# Tuning a minibinder against a Gcp-like protein

The target is a Gcp-like domain-containing protein from Bacteroidota. The site is a largely helical surface, and the binder has 91 residues.

Target sequence: MALLLHIDTATAYAGVCLSLNGKVLAMKEHADQKNHAAFLQPAIQEIMKMAGKSLANIDAIAVTAGPGSYTGIRVGLSSAKGICFALNKPLILLNTLQVIAAAALEHLAIEDKGINTLIYPMIDARRMEVFTGVYNQKLLEIGKTAAIILDHAFFNSLPKEPQIAFCGDGSLKIPAEFISNNKLLINSQHHVNQMITLAEREFEAGNFANLAYAEPFYVKEFYQAQK

Starting binder: SERAEILEAARRILGRRASAAAQEAFDRIKSAPDSGDPFTLVLGASYVYSIFDMDDDDDDDDDDDEDDEIVFELLRAVRRFVRSDRRRRDR

Here is the predicted structure of the unmutated complex.
Amino acid sequence: MALLLHIDTATAYAGVCLSLNGKVLAMKEHADQKNHAAFLQPAIQEIMKMAGKSLANIDAIAVTAGPGSYTGIRVGLSSAKGICFALNKPLILLNTLQVIAAAALEHLAIEDKGINTLIYPMIDARRMEVFTGVYNQKLLEIGKTAAIILDHAFFNSLPKEPQIAFCGDGSLKIPAEFISNNKLLINSQHHVNQMITLAEREFEAGNFANLAYAEPFYVKEFYQAQK
Amino acid sequence: SERAEILEAARRILGRRASAAAQEAFDRIKSAPDSGDPFTLVLGASYVYSIFDMDDDDDDDDDDDEDDEIVFELLRAVRRFVRSDRRRRDR
Repeated sequence: MALLLHIDTATAYAGVCLSLNGKVLAMKEHADQKNHAAFLQPAIQEIMKMAGKSLANIDAIAVTAGPGSYTGIRVGLSSAKGICFALNKPLILLNTLQVIAAAALEHLAIEDKGINTLIYPMIDARRMEVFTGVYNQKLLEIGKTAAIILDHAFFNSLPKEPQIAFCGDGSLKIPAEFISNNKLLINSQHHVNQMITLAEREFEAGNFANLAYAEPFYVKEFYQAQK
Repeated sequence: SERAEILEAARRILGRRASAAAQEAFDRIKSAPDSGDPFTLVLGASYVYSIFDMDDDDDDDDDDDEDDEIVFELLRAVRRFVRSDRRRRDR
């Protein structure tokens, strides 16, 4: 039973969400990437007030740590670290691609019953690249986060047996000829509340970041990959 | 006072990176009530940290480490205030 604060500013769609026992108590979202920093403090204050909770009652804070917008990720992570440090609360880091995959899985669970599916969440990167990874239907990472080029070699390397679901804003770069009966494009927006199940798992497992050393390594590594 | 320490730490940060956003962050800390909820100061300090950290560039600039230390001085001052306020309330 945990009271968790969730922060996602890794993409253009920012949000804060407070959950208790895996259920949303209050949530606020914002679609203006340039104002993520100005959004967070008032939004956190408002959702705590709406829920009738004090920040002292929070059991942990979960934040998306990348890949995604370099500036956006730093805003969210810095805010989370500041609160966790001041209040002596645990910090949970989540992969942005995993959250995007969670949103896609919710869509699939309604439509594609009983089909084994691998989920390829994708975030737009520079040029012809995307950041992607591979997740199963339990949202376990089975293919590591990497920058890839969406070319014939990539699509020819995909497994043949499972259904494949592409999602996230990077999936919009996929040429239509690679979409088929078993290669789906899931056009859904993820929201901050899709962090809840993932954060609950990390909280129950005791998987907390070290506040002194928590950094958005994925964001900096991705920007420096082409030196 | 503990509040004065927090305001002084926030002024040092504003002096290193003067901007409209940094000034707004400072003003939020300054407007927090003296006898008020310590969590307003916590949120204000994390706003200062997020704005200051958001303006980092990708250059190999050693100033990023110094900026982090100054911001953590602010956060430590707020943490001391929160702990001191709890002890006063437990009397």

All structures and binding effects here are computed, not measured, and may be mistaken. Each mutant is compared with the parent sequence, the best design up to that point.

## A21E

Problem: The binder's Ala21, in helix 2, makes no steady target contact. Is it correct that A21E outperforms the parent sequence?

Solution: Yes, it is predicted to bind better and is carried forward. Glu21 makes no steady contact either, so contacts don't explain the gain.

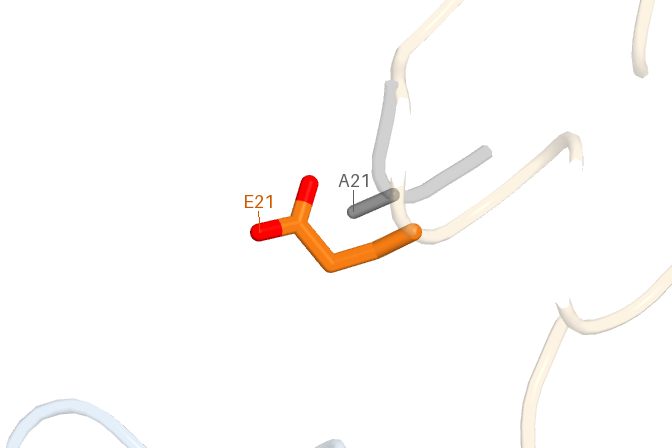
A21E, with no target residue near enough to draw; close-ups show old side chains gray, new ones orange and target residues blue. Only one of the repeated predictions is pictured each time, with dashes for its possible hydrogen bonds; the discussion ignores those that don't recur across predictions.

## Y49F and D53V

Problem: In binder helix 3, Tyr49 touches target Ser78, while Asp53 salt-bridges to Arg74 and hydrogen-bonds to Ser78. Should I worry about Y49F with D53V?

Solution: Yes, predicted binding worsens, so both are dropped. Phe49 meets target Ser78 and Gly82, but Val53 loses hold of the target. The missing polar bonds are the likely cost, though neither mutation is tested alone.

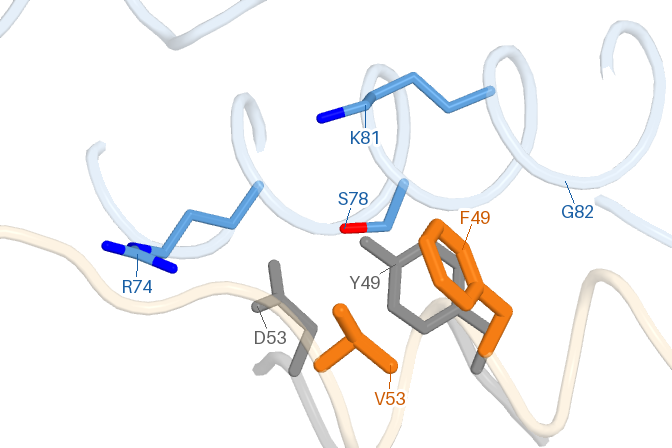
Y49F and D53V with target Arg74, Ser78, Lys81 and Gly82.

## F39A

Problem: The binder's Phe39, in helix 3, rests against target Leu55, Ala56 and Leu87. What does F39A do to binding?

Solution: Predicted binding strengthens, and the mutation stays. Ala39 retains only Leu55, but binder Asp37 gains a hydrogen bond to target Ser54, Val42 reaches Leu55 and Tyr49 reaches Gly82. Removing the ring may let the helix settle closer.

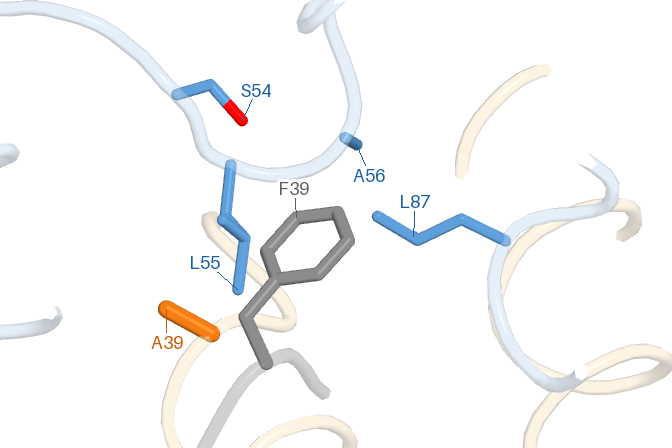
F39A with target Ser54, Leu55, Ala56 and Leu87.

## Y47F and V82F

Problem: Binder Tyr47 (helix 3) touches target Gln41, and binder Val82 (helix 4) touches Leu87. Does Y47F with V82F beat the parent sequence?

Solution: No, it is predicted to do far worse and is discarded. The binder cannot be placed reliably, so its contacts are unknown. Crowding by Phe82 or loss of the tyrosine hydroxyl could be responsible.

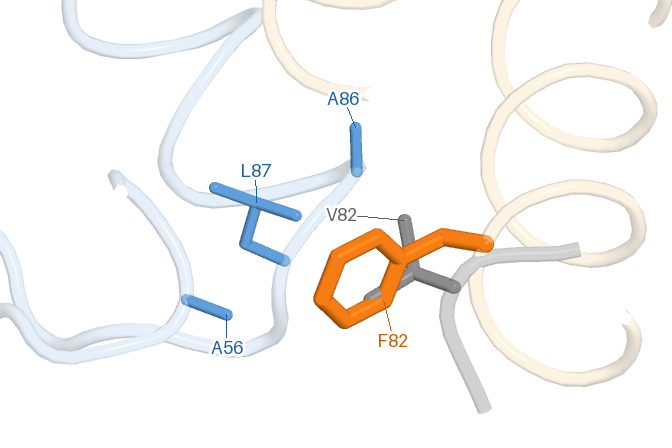
V82F with target Ala56, Ala86 and Leu87.

## D68R and R86L

Problem: Binder Asp68 and Arg86, in helix 4, have no lasting target contacts. Could D68R with R86L wreck binding?

Solution: No, the pair is expected to enhance it, and both are kept. Neither new residue makes steady contact in this model, leaving the reason unclear.

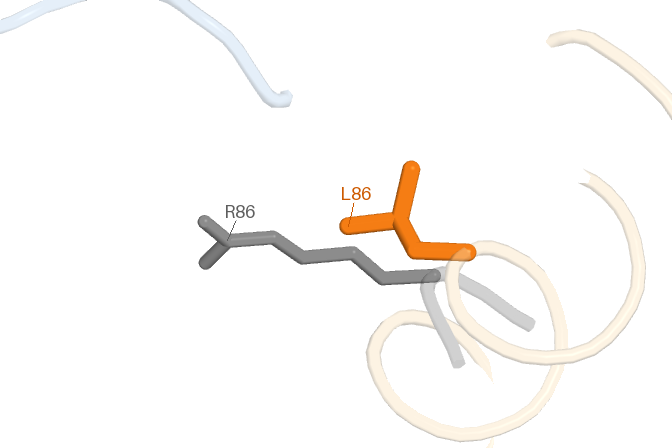
R86L, with no target residue close enough to show.

## L75F

Problem: The binder's Leu75, in helix 4, lies against target Phe85 and Ala86. What follows from L75F?

Solution: Modelled binding weakens, so leucine stays. Phe75 adds target Gly82 and new contacts form nearby, but binder Phe72 loses target Phe85 and Met54 loses its packing against Arg74. The ring may displace useful neighbors.

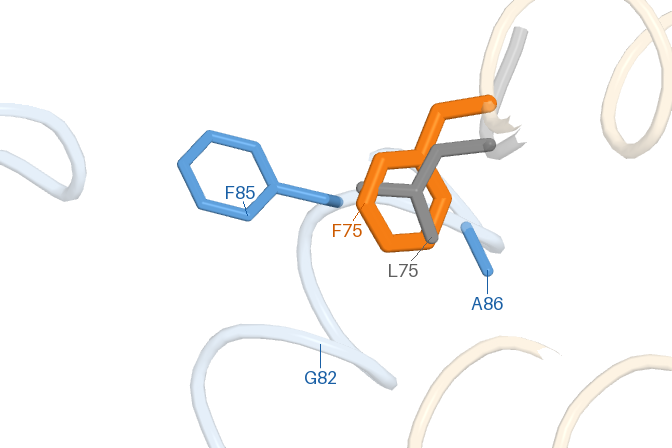
L75F with target Gly82, Phe85 and Ala86.

## M54K

Problem: The binder's Met54, in helix 3, leans on target Arg74 and Val75. Does M54K outperform the parent sequence?

Solution: No, predicted performance is on par, and methionine stays. Lys54 only grazes Arg74, and binder Asp53 loses its backbone hydrogen bond to that residue. The contacts don't explain this tolerance.

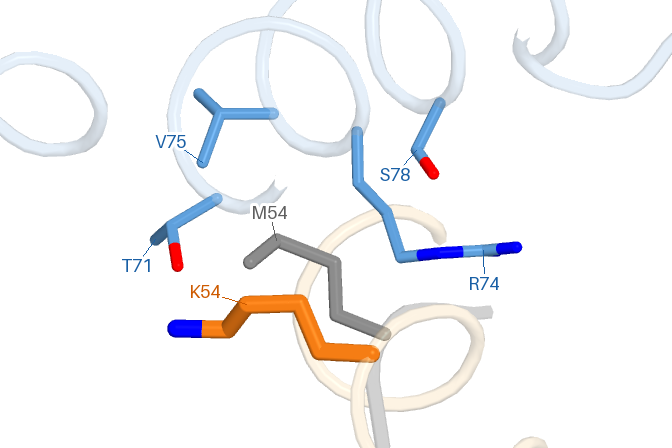
M54K with target Thr71, Arg74, Val75 and Ser78.

## Y47F and V78I

Problem: Binder Tyr47 contacts target Gln41, while Val78, in helix 4, brushes Ala86. Is Y47F with V78I cause for concern?

Solution: Yes, predicted binding falls sharply, and the pair is rejected. Both residues keep their contacts, which leaves the drop unexplained. Y47F appears in two much poorer mutants, making it a suspect, but it is never isolated.

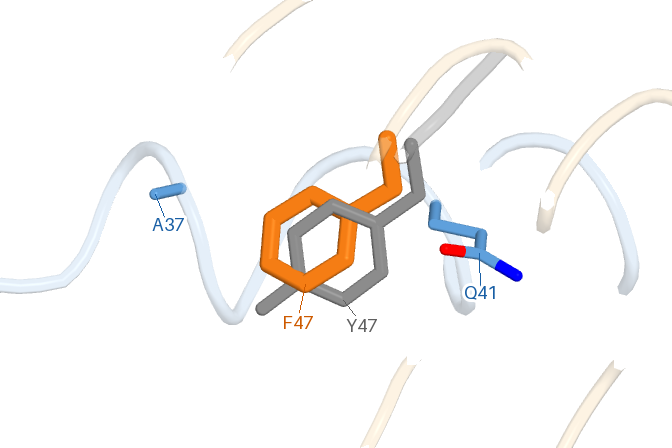
Y47F with target Ala37 and Gln41.

## T40L and L43Q

Problem: In binder helix 3, Thr40 hydrogen-bonds to target Gln45, and Leu43 nestles among Gln41, Ile44, Gln45, Leu55 and Ile83. How do T40L and L43Q together affect binding?

Solution: Computed binding becomes far weaker, and neither is kept. Leu40 cannot make threonine's hydrogen bond. Gln43 bonds to target Gln41 but loses both isoleucines. Each swap plausibly mismatches its surroundings, putting a greasy group by an amide and an amide in a greasy pocket.

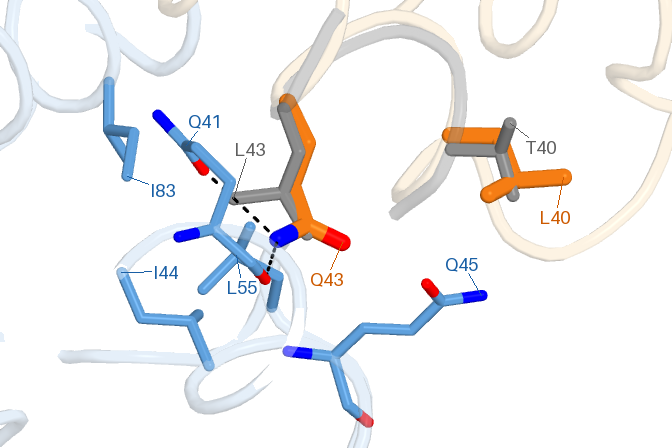
L43Q and T40L with target Gln41, Ile44, Gln45, Leu55 and Ile83.

## S50V

Problem: The binder's Ser50, in helix 3, sits against target Ser78. Is S50V an improvement?

Solution: No, the prediction is about level, so serine remains. Val50 adds target Ser79 and other binder residues gain contacts around Ala86, while binder Ser46 and Tyr49 lose some. These changes may cancel.

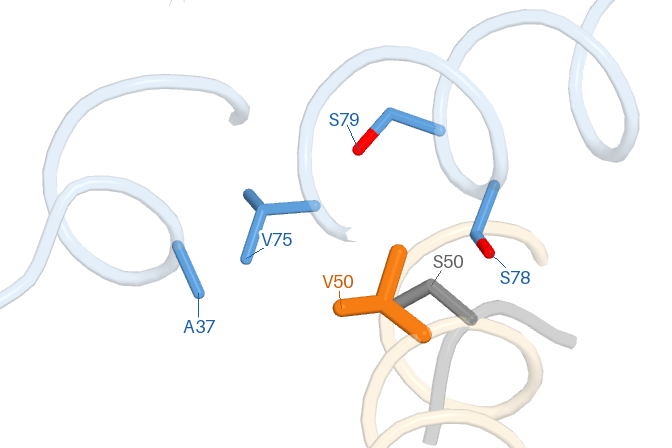
S50V with target Ala37, Val75, Ser78 and Ser79.

## S46L

Problem: The binder's Ser46, in helix 3, hydrogen-bonds to target Gln41 and touches Gly82 and Ile83. Should I fear S46L?

Solution: Yes, binding is predicted to be much worse, and the mutation is dropped. Leu46 loses the hydrogen bond and the binder shifts, pulling its Ala39 and Val42 off target Leu55. Leucine is probably too bulky for this close approach.

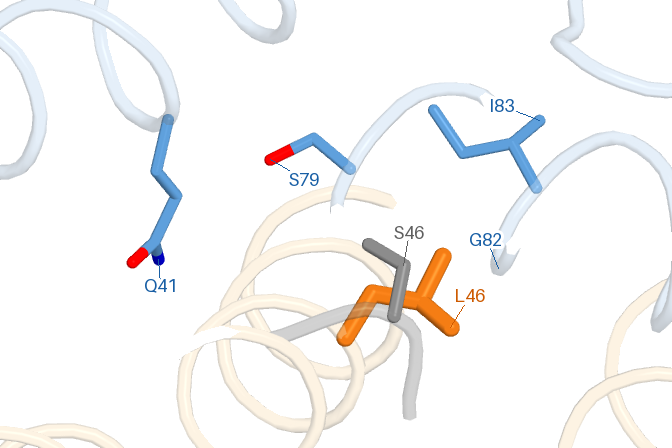
S46L with target Gln41, Ser79, Gly82 and Ile83.

## R3L and Y47K

Problem: Binder Arg3, in helix 1, has no steady target contact, and Tyr47 rests on target Gln41. What is the consequence of R3L with Y47K?

Solution: Predicted binding grows stronger, and both join the parent sequence. Lys47 hydrogen-bonds to target Gln41 and the Ala37 backbone, while binder Asp37 switches from Ser54 to Gln45. Lysine's flexible hydrogen-bond donor is a plausible cause, although Leu3, still out of contact, may contribute.

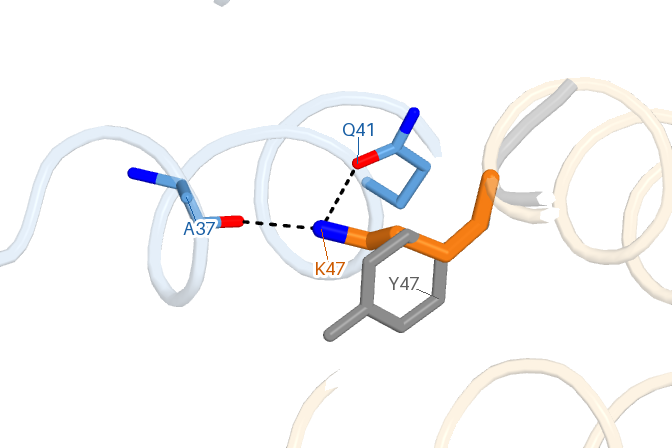
Y47K with target Ala37 and Gln41.

## M54A

Problem: Binder Met54 now touches target Arg74 and Val75, with a backbone hydrogen bond to Arg74. Does M54A do better?

Solution: No, it is predicted to underperform and is set aside. Ala54 only skims target Arg74 and Ser78, and binder Asp37 loses its bond to Gln45. Since lysine is tolerated earlier, side-chain length may matter here.

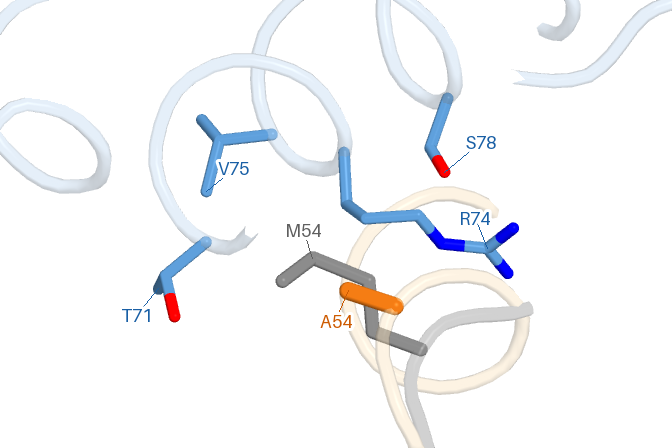
M54A with target Thr71, Arg74, Val75 and Ser78.

## E21W

Problem: Binder Glu21 by now touches target Ala37. Might E21W damage binding?

Solution: Yes, modelled binding worsens, so glutamate stays. Trp21 still meets Ala37, but the hydrogen bonds from binder Asp37 to target Gln45 and from Lys47 to Gln41 disappear. The large ring may disturb this polar edge.

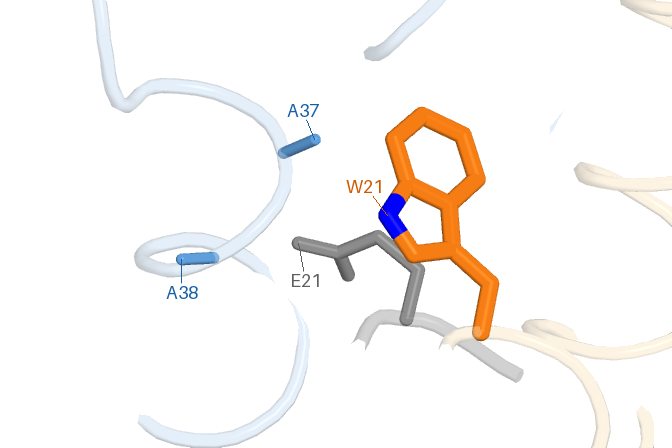
E21W with target Ala37 and Ala38.

## E21Q

Problem: With binder Glu21 still against target Ala37, what does E21Q change?

Solution: Predicted binding is essentially unchanged, and the parent sequence stands. Gln21 makes only faint contact with Ala37, and binder Asp37 loses its bond to Gln45. The negative charge seems dispensable.

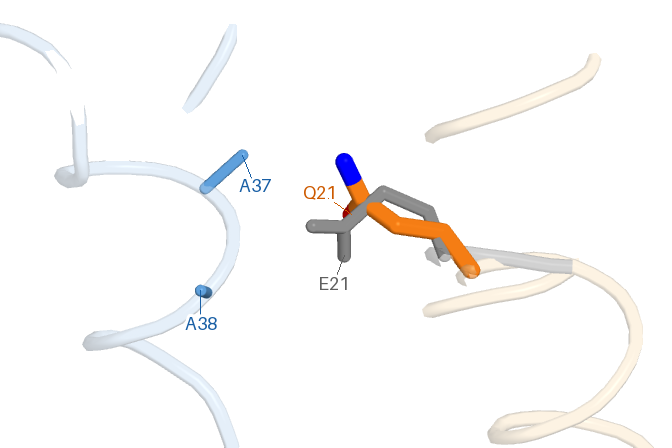
E21Q with target Ala37 and Ala38.

## What this target wants

The best design carries R3L, A21E, F39A, Y47K, D68R and R86L. It is predicted to bind far better than the start, with a confidently modelled interface.

Final binder: SELAEILEAARRILGRRASAEAQEAFDRIKSAPDSGDPATLVLGASKVYSIFDMDDDDDDDDDDDEDREIVFELLRAVRRFVRSDLRRRDR

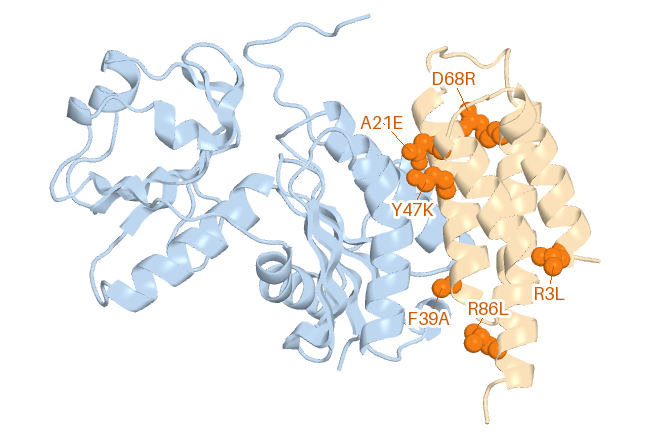
The final complex, with the target pale blue, the binder pale orange and mutated side chains as orange spheres.

The predictions favor an interface built on binder helix 3. Nonpolar Val42 and Leu43 cover the patch around target Leu55 and Ile83, with small Ala39 beside them. Polar Thr40, Ser46 and Lys47 hydrogen-bond to target Gln45 and Gln41. Further along, Asp53 and a long side chain at 54 suit the region around target Arg74.

Binder Tyr49, Phe72, Leu75 and Arg79 gather at target Phe85, and Leu86 ends up against Ala56. Binder position 21 does best with a medium-sized polar residue.

The predictions discourage extra bulk at binder positions 21, 39, 46 and 75, and shortening 54. Less certainly, because these mutations come in pairs, they argue against phenylalanine at 47 or 82, a polar residue at 43, and nonpolar residues at 40 or 53.